The target is the hydrogenase assembly protein HypC, from the Terrabacteria group.

Target sequence: MCLGVPGKIIEIYEKDGLPMAKVDFGAGVIRETCLAYIPEAKPGDWTVIHVGFALNLLSEEEAQETLALLKEIVDLGEELGPEVGRDATVSNP

Starting nanobody, numbered sequentially along the chain: QLQLVESGGGLVQAGGSMRLSCAASRNTEFSAVGWHRQAPGKQRELVAKIDIDGTYYADSVKGRFTISRDNTKNTVYLQMNSLKVEDTAVYYCAAVDALDGKAYWGQGTQVTVSS

Computed backbone of the complex, before any changes:
Amino acid sequence: MCLGVPGKIIEIYEKDGLPMAKVDFGAGVIRETCLAYIPEAKPGDWTVIHVGFALNLLSEEEAQETLALLKEIVDLGEELGPEVGRDATVSNP
Amino acid sequence: QLQLVESGGGLVQAGGSMRLSCAASRNTEFSAVGWHRQAPGKQRELVAKIDIDGTYYADSVKGRFTISRDNTKNTVYLQMNSLKVEDTAVYYCAAVDALDGKAYWGQGTQVTVSS
């Protein structure tokens, strides 16, 4: 089951002739994936992994919008994450 | 390109009911799908969502609103009962496509609750 969760590419390397990446999903979660479908990817880019492959790139804005939709339940009425807070000056048009 | 289209909004008296629909332009797997609303002069807020972990409702609508999904029609519904004037807002359907990881939004449908 795929969640469509964006992760940030932190390292790119080659294995057996294939472009590979380490992708950081936060909280110490790092996954490796194949970049054969997006060989133009660079460290710092956002992607989604599906069955061992990164399929596309997202802009920072696209990734943050998706992450906000996926994380709705975490911030209200509790203090679990150390730097999680509402920014009243940020709005989604 | 995935498109989301809302329908079902309009004018309703307080205490009444209304059902919103959100149709997706193609069959796809969603990581999350739900409804947000924005009242005049306020920030957009999450109303209800379905994701892999289950169903979420904002405290202000719990017990009155029900989100549901019909995968055979690629449609998400929001049943709104016991409507209040403060429910007046533009309601937006939103979804995350599991394949590309992007968020998609409908254009919104107006709900106006009169006293």
């Amino acid at each position: 089951m795929c969640l469509g969760v964006p992760g940030k590419i932190i390292e790119i390397y080659e294995k057996d002739g294939l472009p590979m990446a380490k992708v950081d999903f936060g909280a110490g979660v790092i996954r490796e994936t194949c970049l054969a479908y997006i060989p133009e990817a660079k460290p710092g880019d956002w992607t989604v992994i599906h069955v061992g492959f990164a399929l596309n790139l997202l802009s920072e804005e696209e990734a943050q919008e998706t992450l906000a939709l996926l994380k709705e339940i975490v911030d209200l009425g509790e203090e679990l994450g150390p730097e999680v807070g509402r920014d009243a000056t940020v709005s989604n048009p | 390109q995935l498109q989301l289209v809302e329908s079902g909004g309009g004018l309703v008296q307080a205490g009444g009911s209304m059902r919103l629909s959100c149709a997706a332009s193609r069959n796809t797997e969603f990581s999350a799908v739900g409804w947000h609303r924005q009242a005049p002069g306020k920030q957009r807020e999450l109303v209800a969502k379905i994701d892999i972990d289950g169903t979420y409702y904002a405290d202000s609508v719990k017990g009155r609103f029900t989100i549901s999904r019909d995968n055979t029609k690629n449609t998400v519904y929001l049943q709104m009962n016991s409507l209040k004037v403060e429910d007046t807002a533009v309601y937006y359907c939103a979804a995350v496509d599991a394949l590309d990881g992007k968020a998609y939004w409908g254009q919104g449908t107006q709900v106006t609750v009169s006293s």

Every structure and every effect on binding described here is a computed prediction, not a measurement.

## Step 1: A103->K

In the binder's CDR3, A103 rests against target E65, and its backbone hydrogen-bonds to target T66. What does A103->K do?

Predicted binding is weaker, so the starting sequence remains the working design. No reliable binding pose emerges. A long lysine may not fit this close to the target helix, even with a glutamate nearby.

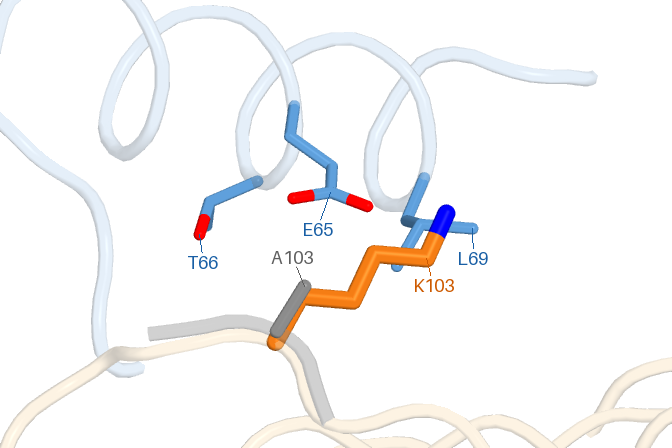
A103->K beside target E65, T66 and L69, with the old side chain gray, the new one orange and target residues blue. Dashes in these pictures mark polar contacts in a single prediction; the text goes by what most predictions agree on, which may be fewer bonds.

## Step 2: V96->F

Binder V96, in CDR3, nestles among the target's helical T66, L69 and L70. How does V96->F fare?

The variant ranks lower, and its placement is uncertain. Phenylalanine keeps the hydrophobic character, but its ring probably needs more room than this patch offers.

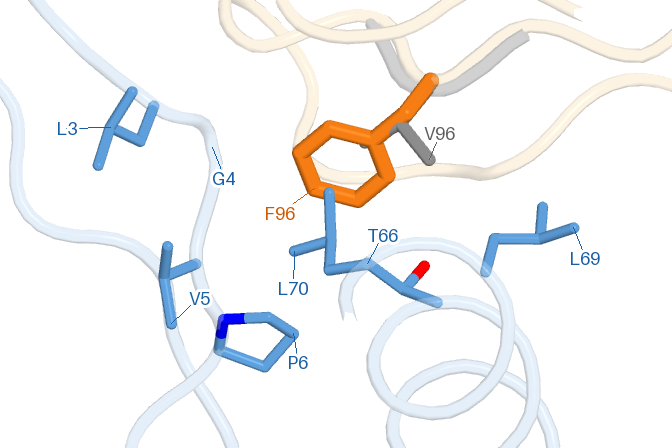
V96->F with target L3, T66, L69 and L70.

## Step 3: G101->M

The backbone of G101, in the binder's CDR3, hydrogen-bonds to target T66. What follows from G101->M?

The predicted effect is negative, with no trustworthy contacts to inspect. Having no side chain may be what lets glycine bring the loop close enough for that bond.

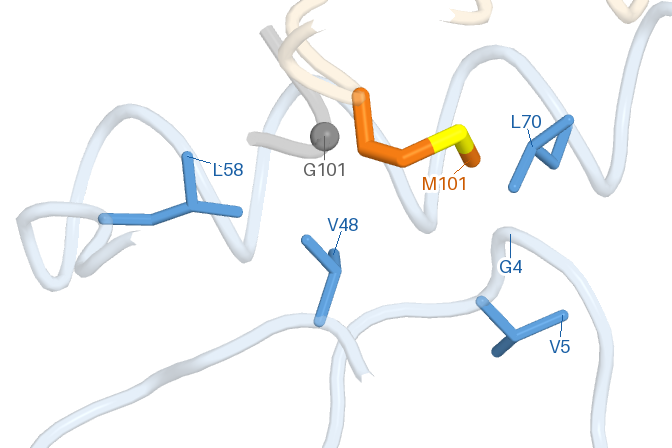
G101->M among target G4, V5, V48, L58 and L70.

## Step 4: V96->Y

What happens when V96->Y replaces the binder valine touching target T66, L69 and L70 with a hydroxyl-bearing ring?

The substitution is predicted to be harmful, and the complex is poorly defined. Tyrosine likely shares phenylalanine's size problem, and its hydroxyl could be costly to bury beside leucines.

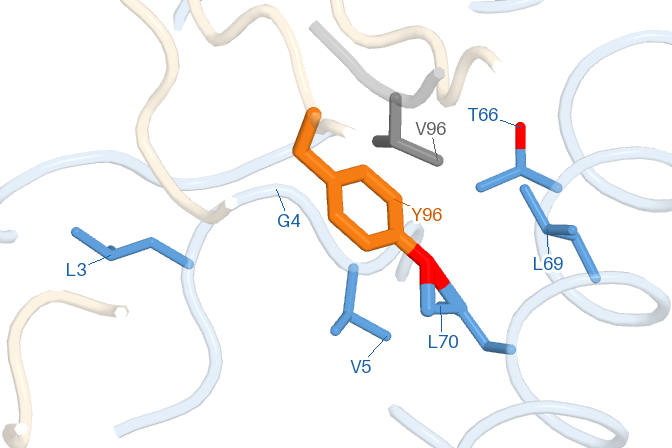
V96->Y near target L3, T66, L69 and L70.

## Step 5: G101->N

G101->N adds a polar side chain where the binder's backbone bonds to target T66. How does it compare with the working design?

It ranks lower and has no dependable pose. Since both asparagine and methionine fall short, the likely issue is space or backbone shape more than polarity.

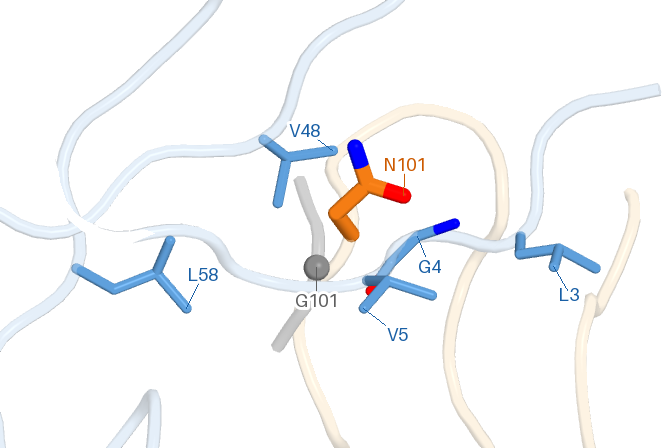
G101->N alongside target G4, V5, V48 and L58.

## Step 6: V96->L

V96->L adds one carbon to the binder side chain that meets target T66, L69 and L70. Does that matter?

Yes, predicted binding is weaker, and the binder cannot be placed with confidence. Leucine, like both aromatics, reaches farther than valine, which suggests a snug site suited to a short, branched residue.

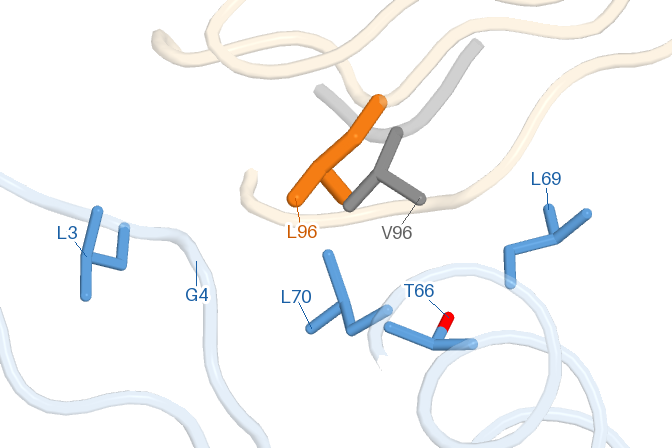
V96->L with target T66, L69 and L70.

## Step 7: A98->V

A98, in the binder's CDR3, only grazes target G4 and V48. What is the effect of A98->V?

It is predicted to be damaging. No clear pose results, and alanine's faint contacts do little to explain why. A branched side chain may crowd the neighboring target loops.

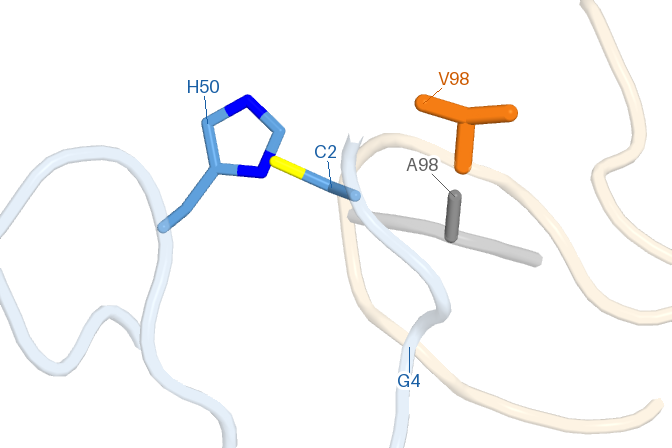
A98->V beside target C2, G4 and H50.

## Step 8: A103->R

Binder A103 lies against target E65 and bonds through its backbone to target T66. Where does A103->R rank?

It ranks lower than the working design, without a credible pose. Arginine could in principle pair with the glutamate, but as with lysine, its bulk may outweigh the attraction.

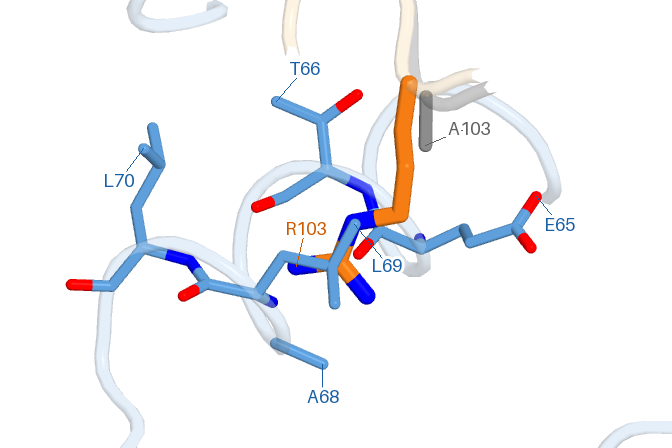
A103->R next to target E65, T66, A68 and L69.

## Step 9: K102->V

K102, in the binder's CDR3, lies along target L58 and E62 and forms a salt bridge with the latter. What comes of K102->V?

The predicted effect is negative, and the docking is uncertain. Valine is short and uncharged, so losing the salt bridge is a plausible cause.

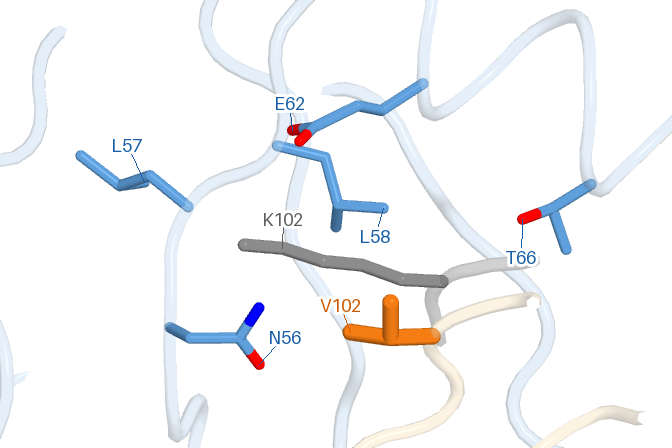
K102->V with target N56, L58, E62 and T66.

## Step 10: S31->F

In the binder's CDR1, S31 touches target L3 and hydrogen-bonds to its backbone. How does S31->F affect the design?

Predicted binding is weaker, and no convincing arrangement is found. Phenylalanine can suit a leucine neighbor, but it lacks serine's hydroxyl and may be too large here.

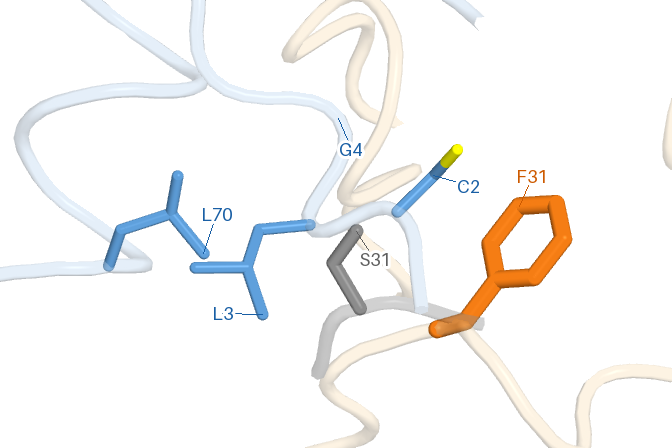
S31->F near target C2, L3, G4 and L70.

## Step 11: Y56->H

Y56, in the binder's CDR2, leans on target I73. What does Y56->H bring?

The substitution is predicted to be helpful and enters the working design. The pose shifts, leaving binder H56 just brushing target V84 and P93. Such light contacts do not explain the gain, though the smaller ring may let the binder settle better elsewhere.

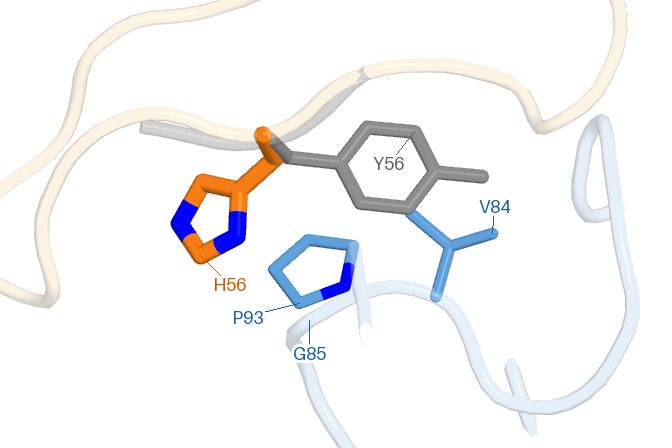
Y56->H with target V84, G85 and P93.

## Step 12: K102->R

Binder K102 still contacts target L58 and forms its salt bridge with target E62. What happens with K102->R, which keeps the charge?

The variant ranks far lower than the working design and lacks a reliable pose. Charge alone appears insufficient. Taken with the valine result, this suggests that lysine's reach and slim tip both matter.

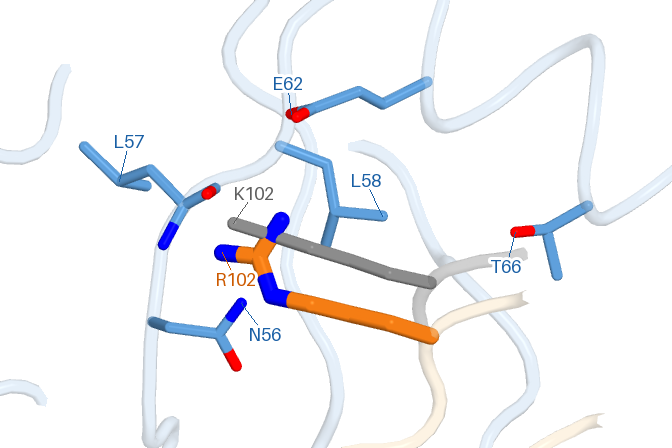
K102->R beside target N56, L58, E62 and T66.

## Step 13: D53->S

D53, in the binder's CDR2, makes only glancing contact with target G85 and R86. How does D53->S turn out?

Predicted binding is much weaker, and the binder's position is in doubt. The old contacts do not account for so large a loss. Aspartate may be attracted to the target arginine or help shape its own loop.

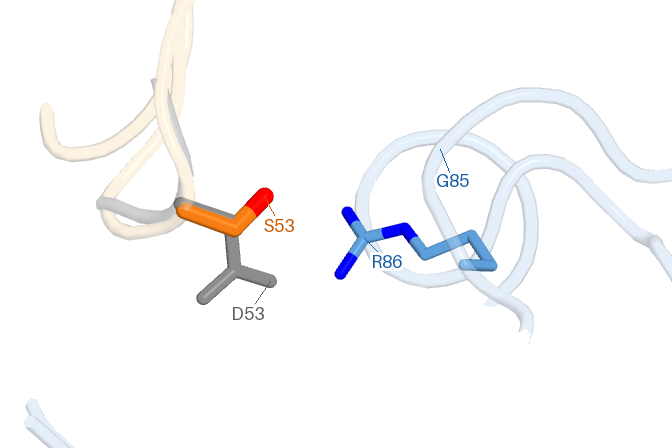
D53->S near target G85 and R86.

## Step 14: A98->T

In the working design, binder A98 now sits against target L3 and shares a backbone-to-backbone hydrogen bond with target G4. What does A98->T do?

The predicted effect is strongly negative, with no well-defined complex. Threonine branches near the backbone, as valine does, and may hold the two chains apart.

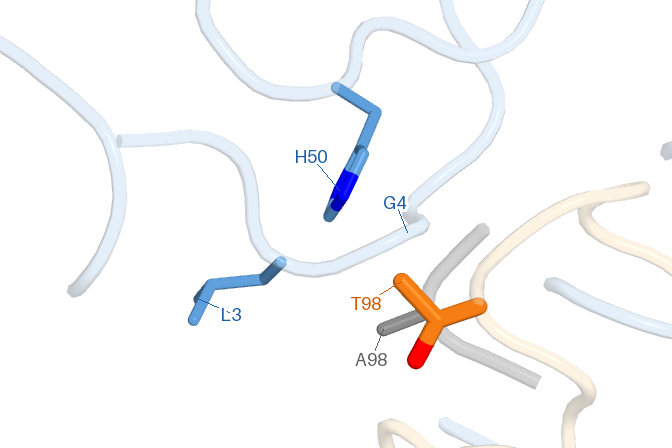
A98->T with target L3, G4 and H50.

## Step 15: A98->F

A98->F puts an aromatic ring where the binder's alanine meets target L3 and bonds to target G4. What is the result?

It is predicted to be very damaging, and the pose is again unresolved. Valine, threonine and phenylalanine differ in chemistry but all exceed alanine in size, which points to limited room.

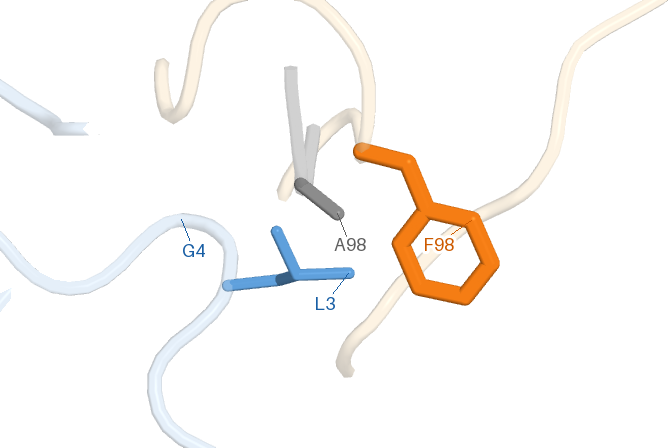
A98->F beside target L3 and G4.

## Step 16: D100->N

D100, in the binder's CDR3, hydrogen-bonds through its backbone to target N56. How does the similarly shaped but neutral side chain of D100->N fare?

Predicted binding is stronger, and the substitution joins Y56->H in the working design. The backbone bond persists as the pose shifts. Binder E29 gains contact with target M1 and binder L99 with target H50, while binder A98 loses its packing against target L3. Removing the charge may help the loop seat beside a largely nonpolar surface.

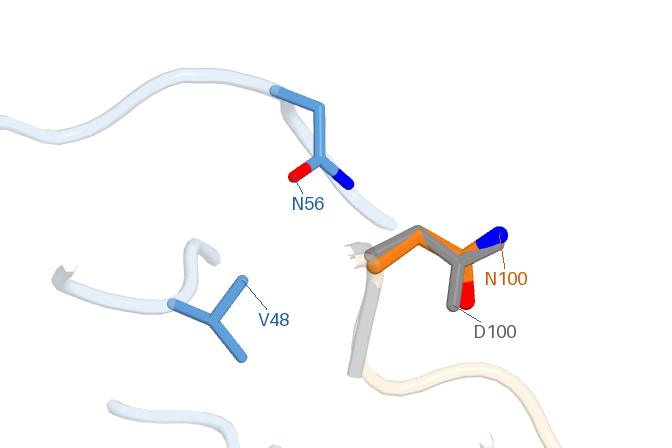
D100->N with target V48 and N56.

## Step 17: H56->G

Binder H56 now only skims target L76. What follows when H56->G removes its side chain?

The substitution is predicted to be advantageous and is carried forward. The pose shifts again, with binder G56 lightly touching target L76 and L80. Binder K49 comes to rest against target L76, while binder E29 loses its packing with target M1. The progression from tyrosine through histidine to glycine suggests that less bulk here lets neighboring residues fit the target helix better.

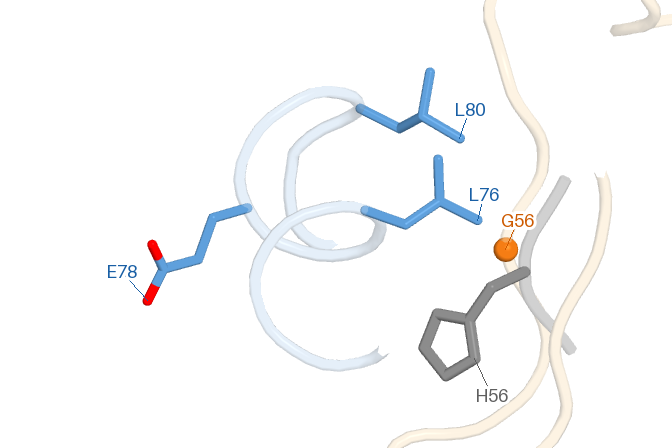
H56->G near target L76, E78 and L80.

## The overall best design

The best design carries Y56->G + D100->N relative to the starting nanobody and ranks far higher, with a confidently predicted interface.

Final sequence: QLQLVESGGGLVQAGGSMRLSCAASRNTEFSAVGWHRQAPGKQRELVAKIDIDGTGYADSVKGRFTISRDNTKNTVYLQMNSLKVEDTAVYYCAAVDALNGKAYWGQGTQVTVSS

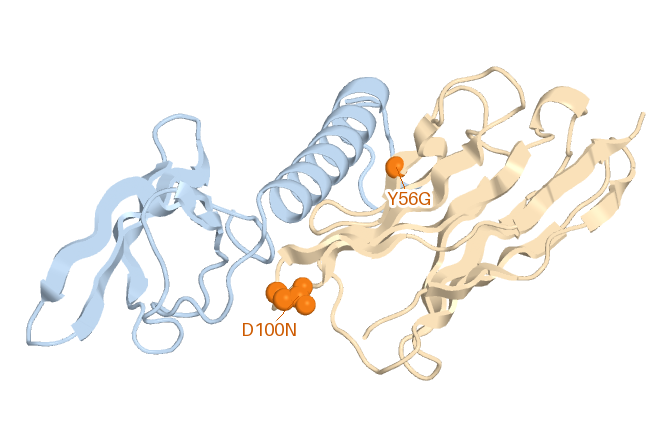
The whole final complex, with the target pale blue, the binder pale orange and the substitutions Y56->G + D100->N as orange spheres.

## What HypC wants from a binder

The predictions favor a CDR3 that fits closely and bonds through its backbone. Binder A98, L99 and N100 hydrogen-bond this way to target G4, H50 and N56 respectively, and binder G101 and A103 both bond to target T66. Within this loop, the preferred residues are alanine at 98 and 103, glycine at 101 and neutral asparagine over aspartate at 100. The binder's compact V96 suits target T66, L69 and L70, while its K102 supplies the salt bridge to target E62.

Outside CDR3, the predictions favor serine at binder position 31 against target L3, aspartate at binder position 53 and minimal bulk at binder position 56. Other modelled contacts are untested by substitution. Binder L46, K49 and D51 gather around target I73, binder H36 and W105 hydrogen-bond to target E72 and E65 respectively, and binder K62 forms a salt bridge with target E83.

The predictions argue against larger side chains at binder positions 31, 96, 98, 101 and 103, against serine at 53, and against trading the lysine at 102 for valine or even arginine.